The target is a DUF2141 domain-containing protein from Cyanophyceae: MGLRLRTLLLATFTTLAFACDAKAQFNGNLIVDVNGLKDRNGLLCIKIFNGSQGFPNSNDRALKRDCVKITEEPMRFVYKGLTAGNYAVAVFHDSNGDRTLNRNSAGMPTEGYGFSRNPVVKTSAPKYGEAVFLLAGANTRTVIQMKYGN

The starting antibody Fv, with VH and VL each numbered sequentially: VH: QVQLQQSGPRLVRPSQTLSLTCAISGDSIKSKGVIWSWIRQSPSRGLEWLGRTVYLKQWYNDYAVSVKSRITVNPDTSRNQFTLQLNSVTPEDTALYYCARQSARKDGSATDPFDYWGQGTLVTVSS VL: QSALTQPASVSGSPGQSITISCTGTSSDIGDDIGVNWYQQHPDKAPKVLLYEDSKRPSGVSSRFSGSKSGNTASLTISGLQAEDQADYHCSSVADVEDWVFGGGTKLTVL

The two are predicted to dock like this:
């Protein structure tokens, strides 16, 4: 392994360079299973974040986002080739198909929702740190249990 | 050649802390794309993953839900080793304990088998 | 929820082929989840036999092959030899904080 870096690390002590490229990244697959959907009406929408900015609502800050018809239980999303690192996942059941998570005046979701690591949601959306998990292997699976507010 | 050498006591009394060490040779505990795990094996429960430590610009740990409240896995970079601590043990924790390495493919897309294992340490929890 | 089921034991005579099954839910074994297989001789640590359902690491005999159909992964050993007598374990990923192993299969070579 070590000699691939010989050309890039021309320092007088090129000896350090060679275990791995400092920029080398490992990629893995993320499998998201969503359980506990109330019914199959509307869409199941998912957002994948690789940082705390905008979590859980921002479309612009989400690394991946999709909305799909609900065809099975559990519903599964597969994202291949993600760079190893920290991630958080938010899902919501868009029962009326408007592609938004509807909320009451207290900010609580009025439709189904779920987050990686299944944090307890009290009066507001969880923070990124409550949902974050590490993608560090070839396959990382997270199981999200949907919650429906009243 | 990667080798994992385990050490630690083989008899632990109930309510005490089980503590094991896994020393690594032929690889670095900070190697990118490598995950260091503890796994145990018992006749009644089979093979059971307990937890891991991994370095990705900082140290991360993950633990199995069944032991999460009692387990700590600590890397020791200066000695190139990692430890298992399991608090408040009961006879149900009697098992053969292994440390193991998982290595992702260098190109990123692969299954993460446990490709190197320590020799195993049979720990008996008994009064 | 996720449990991998293996037969407790299988047996075969030298030269025969045998198959060990590993069955789970579609969430545990389906098309997107790779299954790994380990061989464990008595008093030894497990050793990787197959990964990603059917891939062999260097040094593993081509007599070991793997397949997956539906929710069942299969390990096939052709041309049984006495040294194949061992325990065999399948595994897959269950959750970010949990890896799952099958209960193991003891292979007896008659």
């Amino acid at each position: 392994m070590g000699l691939r870096l010989r050309t890039l690390l021309l320092a007088t002590f090129t000896t350090l360079a060679f275990a791995c490229d400092a920029k080398a990244q490992f990629n893995g697959n993320l499998i998201v299973d969503v359980n506990g959907l109330k019914d199959r009406n509307g869409l199941l929408c998912i957002k994948i974040f690789n940082g705390s900015q905008g979590f859980p609502n921002s479309n612009d800050r989400a690394l991946k986002r999709d909305c799909v018809k609900i065809t099975e239980e559990p519903m599964r999303f597969v994202y291949k080739g993600l760079t190893a690192g920290n991630y958080a996942v938010a899902v919501f059941h868009d029962s009326n198909g408007d592609r938004t998570l509807n909320r009451n005046s207290a900010g609580m979701p009025t439709e189904g929702y779920g987050f990686s690591r299944n944090p307890v949601v009290k009066t507001s959306a969880p923070k990124y740190g409550e949902a974050v998990f590490l993608l560090a292997g070839a396959n990382t699976r997270t199981v999200i249990q949907m919650k429906y507010g009243n | 050649q990667v080798q994992l050498q385990q050490s630690g006591p083989r008899l632990v009394r109930p309510s005490q802390t089980l503590s094991l060490t896994c020393a690594i040779s032929g690889d670095s505990i900070k190697s990118k794309g490598v995950i260091w795990s503890w796994i145990r094996q018992s006749p009644s429960r089979g093979l059971e993953w307990l937890g891991r430590t991994v370095y990705l610009k900082q140290w991360y740990n993950d633990y199995a839900v069944s032991v999460k409240s009692r387990i700590t896995v600590n890397p020791d970079t200066s000695r190139n080793q990692f430890t298992l601590q399991l608090n408040s043990v009961t006879p149900e924790d009697t098992a053969l304990y292994y440390c193991a390495r998982q290595s992702a493919r260098k190109d990123g897309s692969a299954t993460d088998p446990f490709d190197y294992w320590g020799q195993g340490t049979l720990v008996t929890v008994s009064s | 929820q996720s449990a991998l089921t293996q037969p407790a034991s299988v047996s075969g005579s030298p030269g025969q082929s045998i198959t060990i099954s590993c069955t789970g839910t579609s969430s545990d074994i389906g098309d997107d989840i790779g299954v790994n297989w380990y061989q464990q001789h008595p008093d030894k640590a497990p050793k990787v036999l197959l990964y990603e359902d059917s891939k062999r690491p260097s040094g593993v005999s081509s007599r070991f092959s793997g397949s997956k159909s539906g929710n069942t992964a299969s390990l096939t050993i052709s041309g049984l030899q006495a040294e194949d007598q061992a325990d065999y374990h399948c595994s897959s990923v269950a959750d970010v904080e949990d890896w799952v192993f099958g209960g193991g299969t003891k292979l007896t070579v008659l």

All structures and changes in binding described here are computed predictions, not laboratory measurements.

Where does VH Y60Q/VL V96P stand relative to the starting design in predicted binding? Ahead of it, so both mutations are carried forward. In CDR-H2, VH Gln60 keeps the tyrosine's hydrogen bond to target Asn86 and its contact with Leu134, though it no longer packs against Asn86. In CDR-L3, VL Pro96 still rests on target Phe133 and Thr142, but gives up Thr140 and a backbone hydrogen bond with Arg141. Proline may compensate by stiffening the loop, but the contacts do not explain the gain, and neither mutation can be credited alone.

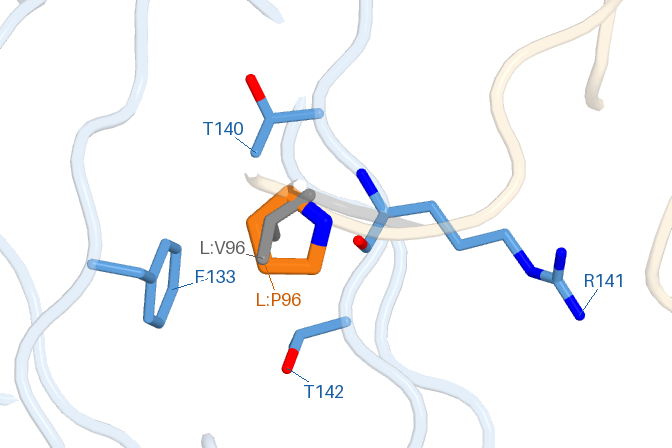
VL V96P beside target Phe133, Thr140, Arg141 and Thr142, with the old side chain gray, the new one orange and target residues blue. Only one of the repeated predictions is pictured each time, with dashes for its possible hydrogen bonds; the text follows the consensus of the predictions, so the two can differ.

Does VH A110I/VL E97R gain or lose affinity for the target? It is predicted to lose a great deal, and is dropped. VH Ala110, in CDR-H3, only grazes target Ala138 and Asn139, while VL Glu97 forms a salt bridge with target Arg117. The variant cannot be placed reliably, so its contacts are unknown. Repulsion between the two arginines is a plausible cause, although the isoleucine may contribute.

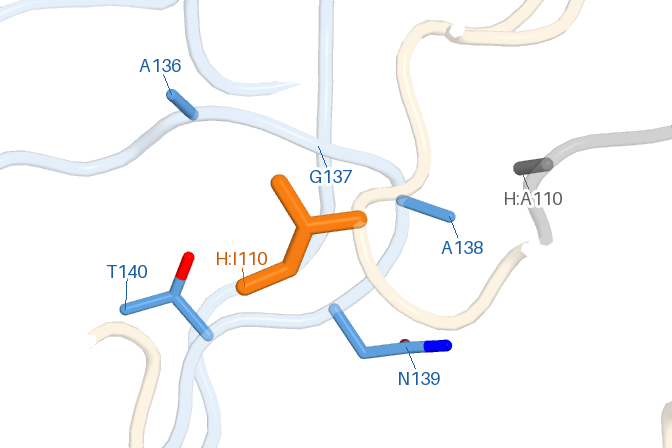
VH A110I, laid onto the earlier design's pose, near target Ala136 to Thr140.

Does VH A110F damage binding? It doesn't; predicted binding improves greatly, and this becomes the best design so far. Where alanine hardly reaches the target, VH Phe110 nestles among target Phe26, Asn27, Ala84, Ala136, Gly137 and Ala138. Its backbone and that of VH Gly108 both form hydrogen bonds with the backbone of target Asn27. Some contacts elsewhere go, including a hydrogen bond from VH Asp112 to target Ala138. The ring probably fills a largely nonpolar hollow and anchors CDR-H3 where the backbones can pair.

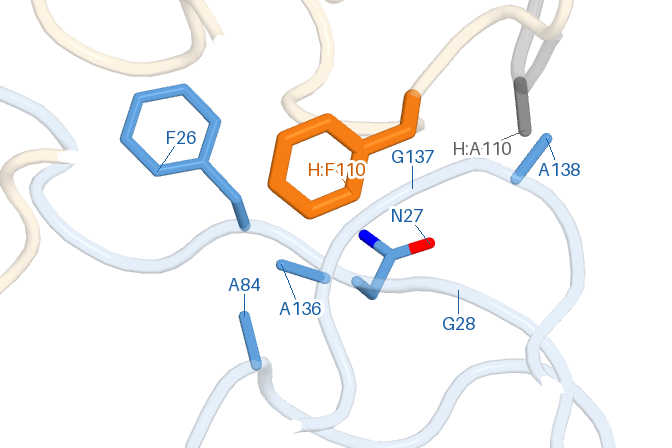
VH A110F among target Phe26, Asn27, Ala84 and Ala136 to Ala138, with the old binder laid onto the new pose.

Is VH F110A/VL D95N harmful or helpful? Very harmful, by the prediction, and it is set aside. VH Ala110 makes a backbone hydrogen bond to target Asn139, but the ring's packing and the loop's pairing with target Asn27 vanish. VL Asn95 settles against target Val143, which the aspartate only brushes. Given the previous trial, losing the phenylalanine is the likelier cause.

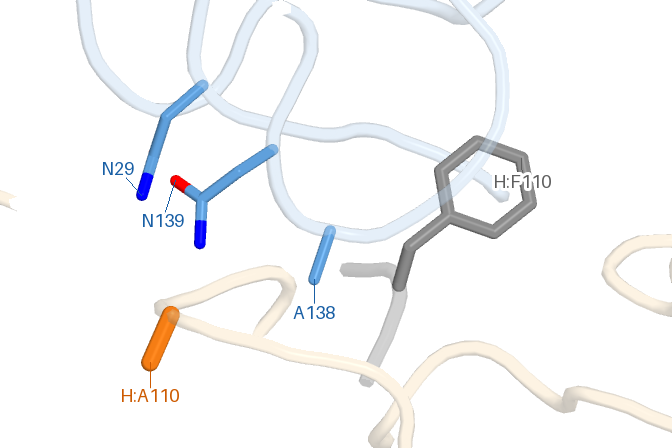
VH F110A near target Asn29, Ala138 and Asn139, with the old binder laid onto the new pose.

How does VL D32L compare with the best design so far? It falls behind in predicted binding, so the aspartate stays. In CDR-L1, VL Asp32 lies against target Arg76 and Val78 and forms a salt bridge with the arginine. Leucine keeps only Val78, which suggests that a nonpolar contact cannot replace the charge pair.

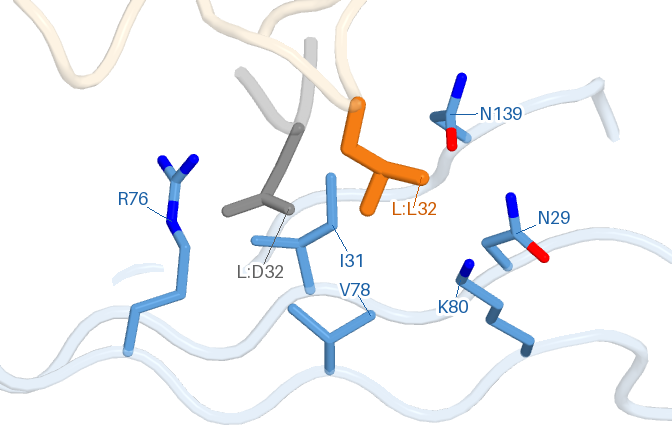
VL D32L beside target Ile31, Arg76 and Val78.

Is affinity gained or lost with VH G33F/T111Y? Much is lost in the prediction, and neither mutation is kept. VH Phe33 presses on target Phe26 and Ala84, where glycine merely skims Phe26. VH Tyr111 finds no lasting partner in place of threonine's faint touch on target Ala138. Meanwhile VH Lys32 leaves target Phe26, and VH Phe110 loses its backbone bond with target Asn27. The added bulk may crowd a patch that is already occupied.

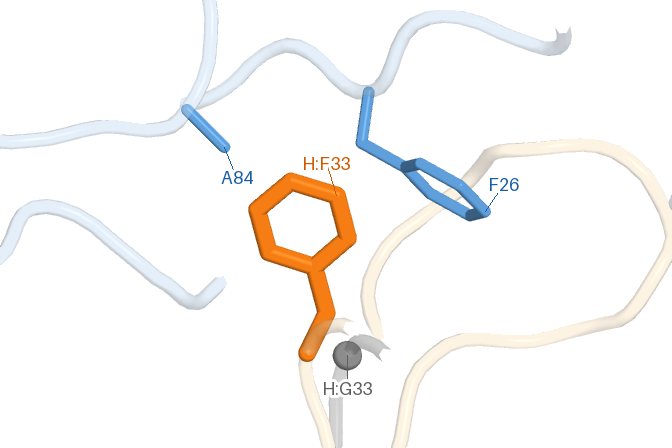
VH G33F beside target Phe26 and Ala84, with the old binder laid onto the new pose.

Does VH Q60Y/F110A damage binding? It does; modelled binding suffers badly, and the pair is discarded. VH Tyr60 touches target Asn86 and Leu134 but lacks glutamine's hydrogen bond. VH Ala110 again trades the ring's packing and the pairing with target Asn27 for a backbone bond to Asn139. Both mutations restore starting residues, and the size of the loss fits the importance of the phenylalanine.

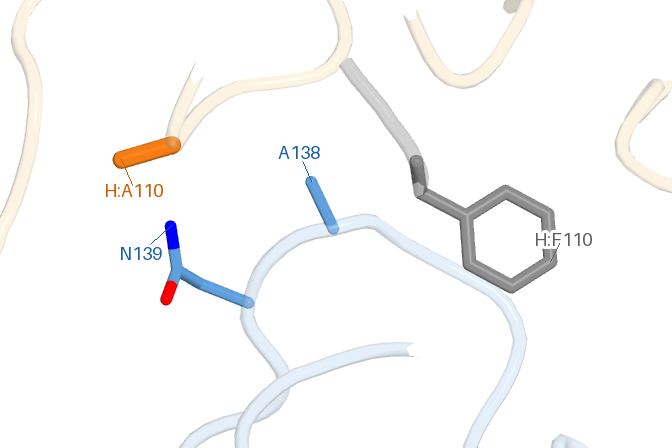
VH F110A near target Ala138 and Asn139, with the old binder laid onto the new pose.

Is VH Q102T/VL D95G harmful or helpful? Helpful, according to the prediction, and both mutations join the best design so far. Neither glutamine nor threonine at VH 102 holds a steady contact with the target. VL Asp95 brushes target Arg141, Thr142 and Val143, and glycine brushes only Arg141. These contacts do not explain the gain, which might come from how the two CDR3 loops settle.

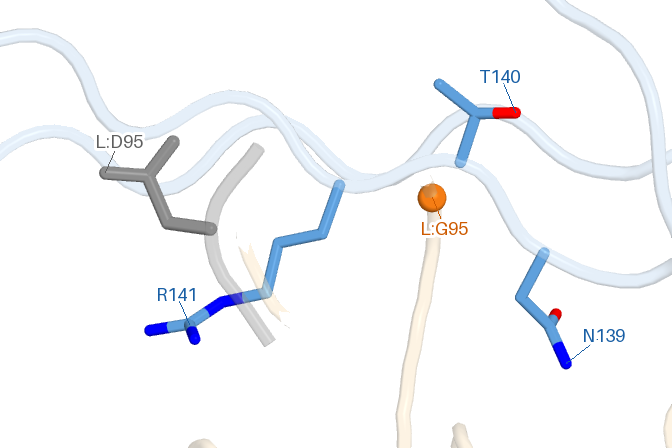
VL D95G near target Asn139, Thr140 and Arg141, with the old binder laid onto the new pose.

Where does VH Q60R/VL D32G stand against the best design so far? Far behind in predicted binding, so it is dropped. VH Arg60 preserves glutamine's contacts with target Asn86 and Leu134. VL Gly32, however, gives up the salt bridge to target Arg76 and the contact with Val78, and nearby VL Asp28 loses its bridge to target Arg141. The visible damage lies in CDR-L1, though the arginine may carry its own cost.

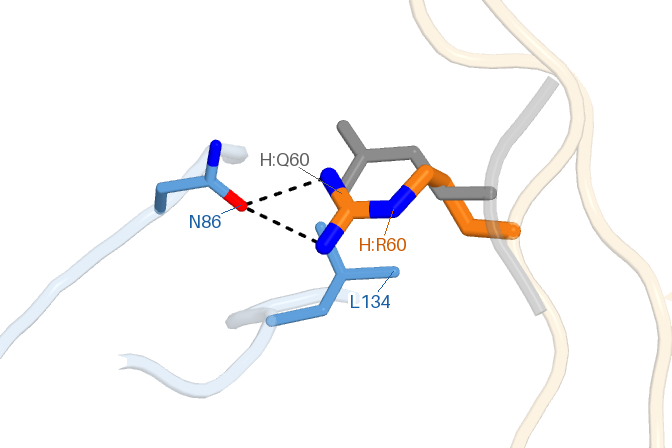
VH Q60R beside target Asn86 and Leu134.

Does VH I35V/S109R gain or lose affinity? It loses predicted affinity and is not kept. VH Ile35 sits against target Ala136, which the shorter valine scarcely reaches. VH Arg52 also stops packing there, though it gains a hydrogen bond to the backbone of target Leu134. VH Arg109, like the serine, only grazes target Asn27, so looser packing around target Ala136 is the more evident explanation.

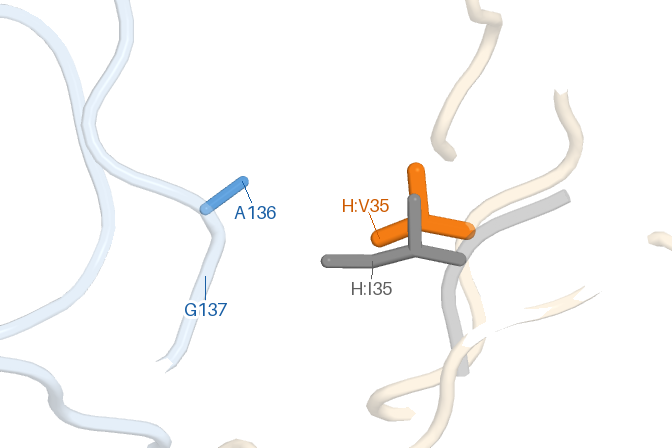
VH I35V beside target Ala136 and Gly137.

Does VL G95D/D98Q damage binding? It doesn't; predicted binding is about the same, and the best design so far stands. VL Asp95 packs against target Arg141 and Thr142 and bonds to the backbone of Val143, well beyond glycine's reach. VL Gln98 bonds to the backbone of target Asn139, where the aspartate has no steady partner. But VL Glu97 loses its salt bridge with target Arg117, so gains and losses may cancel.

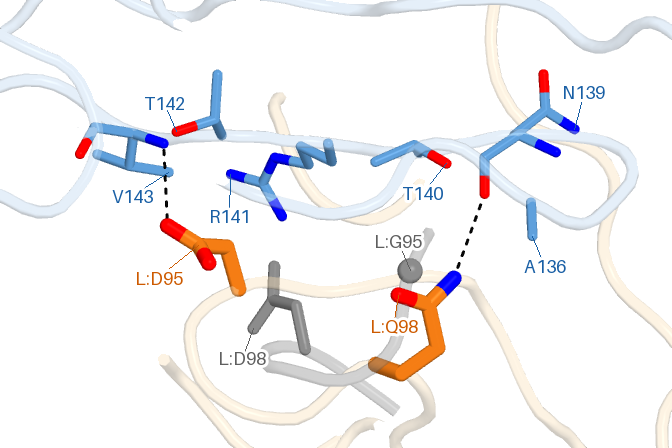
VL G95D/D98Q along target Asn139 to Val143, with the old binder laid onto the new pose.

Is VH D107E/G108R harmful or helpful? Severely harmful, the prediction suggests, and it is rejected. VH Asp107 lightly touches target Lys23 and Asn27, while VH Gly108 pairs with the backbone of that asparagine. No dependable structure of the variant complex emerges. Replacing glycine could disfavor the loop shape needed for pairing, but this trial cannot separate the two mutations.

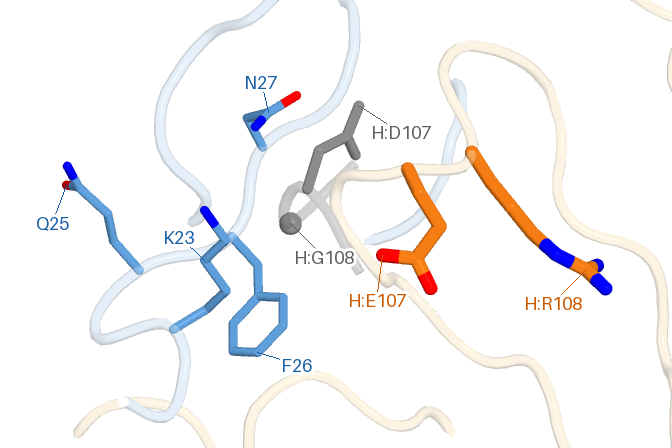
VH D107E/G108R, laid onto the earlier design's pose, near target Lys23, Gln25, Phe26 and Asn27.

Where does VH D107Y stand relative to the best design so far? Far behind in predicted binding, so the aspartate remains. Again the variant has no reliable placement. The faint contacts of VH Asp107 with target Lys23 and Asn27 do not account for so large a loss; a small acidic residue may help shape CDR-H3.

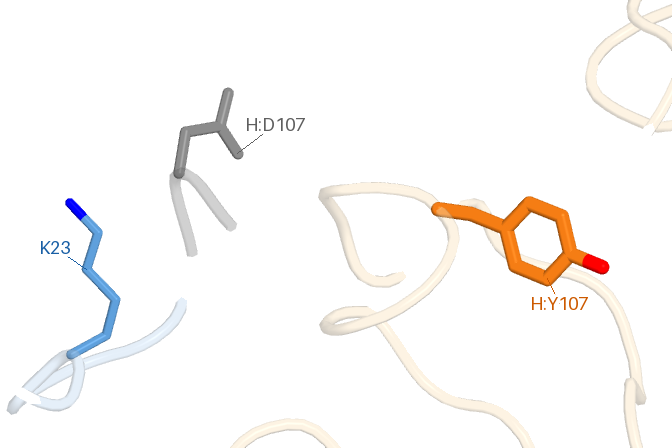
VH D107Y, laid onto the earlier design's pose, near target Lys23.

Does VL D32W raise or lower affinity? It lowers predicted affinity and is set aside. Tryptophan keeps target Val78 and reaches Lys80, but cannot form aspartate's salt bridge with Arg76. VL Ser27 also loses its backbone bond to target Arg76, and VL Asp28 its bridge to target Arg141. As with leucine and glycine, the missing negative charge is a likely cause.

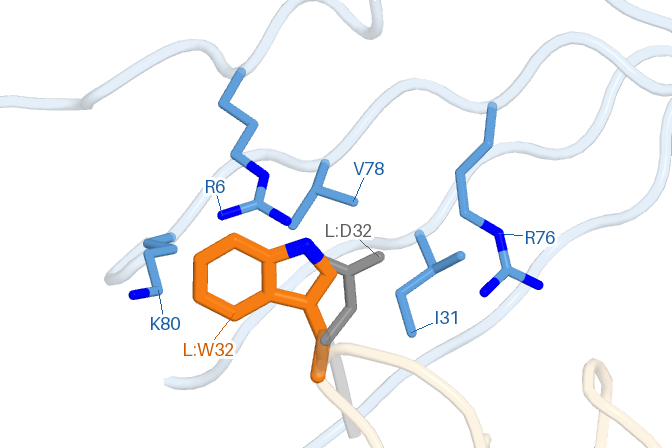
VL D32W beside target Arg76, Val78 and Lys80.

Does VH L56G damage binding? It does; computed binding suffers, and leucine is retained. VH Leu56, in CDR-H2, leans on target Ala84, whereas glycine makes no lasting contact. VH Arg52 also loses its packing on target Ala136. New contacts elsewhere, such as VH Val54 on target Leu134, apparently do not make up for the lost nonpolar cover.

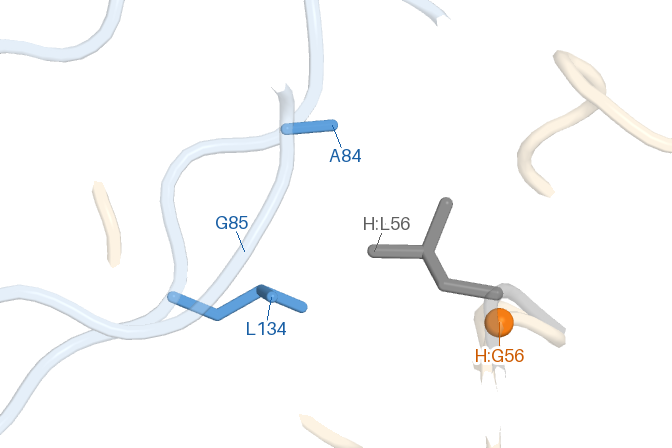
VH L56G near target Ala84, Gly85 and Leu134.

Is VH K32I harmful or helpful? Harmful, as modelled, so lysine stays. Both side chains rest on target Phe26 from CDR-H1, leaving the loss unexplained by contacts. Lysine's flexible, positively charged chain may suit the aromatic ring better than a branched one.

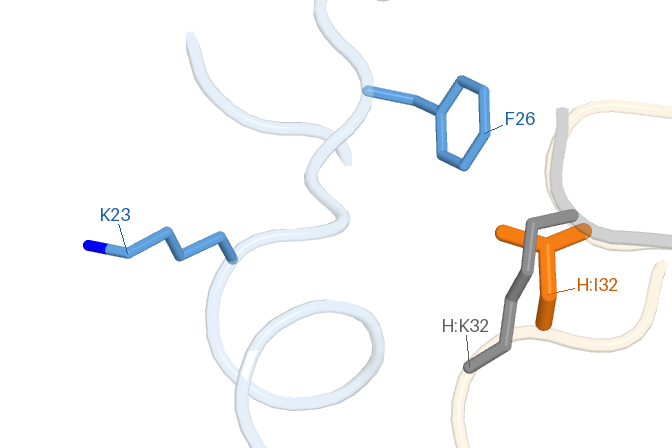
VH K32I beside target Lys23 and Phe26.

Where does VL S27I/D28L stand against the best design so far? About level in predicted binding, and it is not adopted. VL Ile27 keeps serine's backbone bond to target Arg76 and adds packing on Pro74 and Arg141. VL Leu28 forfeits aspartate's salt bridge to target Arg141 and finds no steady partner. Either the new packing offsets the bridge, or that bridge contributes little.

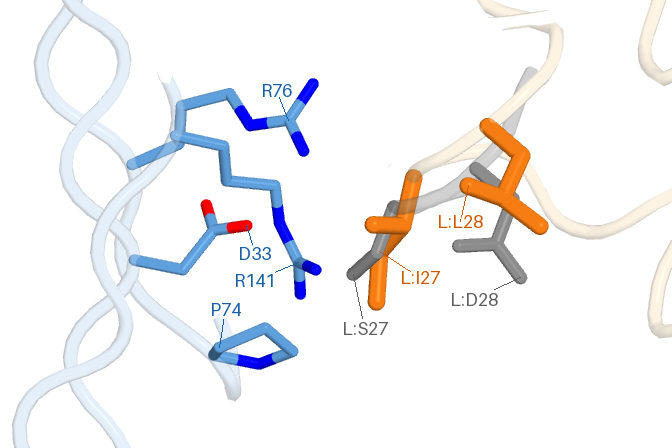
VL S27I/D28L near target Asp33, Pro74, Arg76 and Arg141.

The best design overall, predicted to bind far better than the start, carries VH Y60Q/Q102T/A110F and VL D95G/V96P: VH: QVQLQQSGPRLVRPSQTLSLTCAISGDSIKSKGVIWSWIRQSPSRGLEWLGRTVYLKQWQNDYAVSVKSRITVNPDTSRNQFTLQLNSVTPEDTALYYCARTSARKDGSFTDPFDYWGQGTLVTVSS VL: QSALTQPASVSGSPGQSITISCTGTSSDIGDDIGVNWYQQHPDKAPKVLLYEDSKRPSGVSSRFSGSKSGNTASLTISGLQAEDQADYHCSSVAGPEDWVFGGGTKLTVL

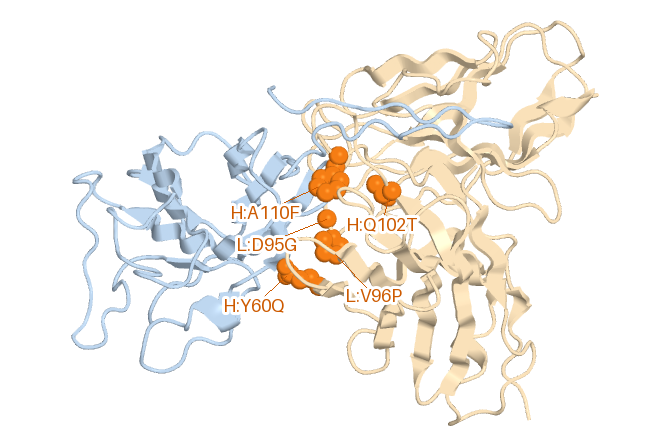
The final complex, with the target pale blue, the binder pale orange and side chains that differ from the start as orange spheres.

Against this target, the predictions most clearly favor phenylalanine at VH 110, seated among target Phe26, Ala84 and Ala136 to Ala138, in a loop that retains VH Asp107 and Gly108 and pairs with the backbone of target Asn27. Around it, they favor VH Lys32 on target Phe26, nonpolar VH Leu56 on target Ala84 and probably VH Ile35 on target Ala136. They also favor acidic residues facing target arginines: VL Asp32 for Arg76 and, less certainly, VL Glu97 for Arg117. VH Gln60 with VL Pro96, and VH Thr102 with VL Gly95, are supported only as pairs.

The predictions argue against shrinking VH 110, adding bulk around it, trimming the neighboring nonpolar side chains or removing the charge at VL 32. Extra contacts bring no expected benefit in these trials when they come at the cost of an existing salt bridge.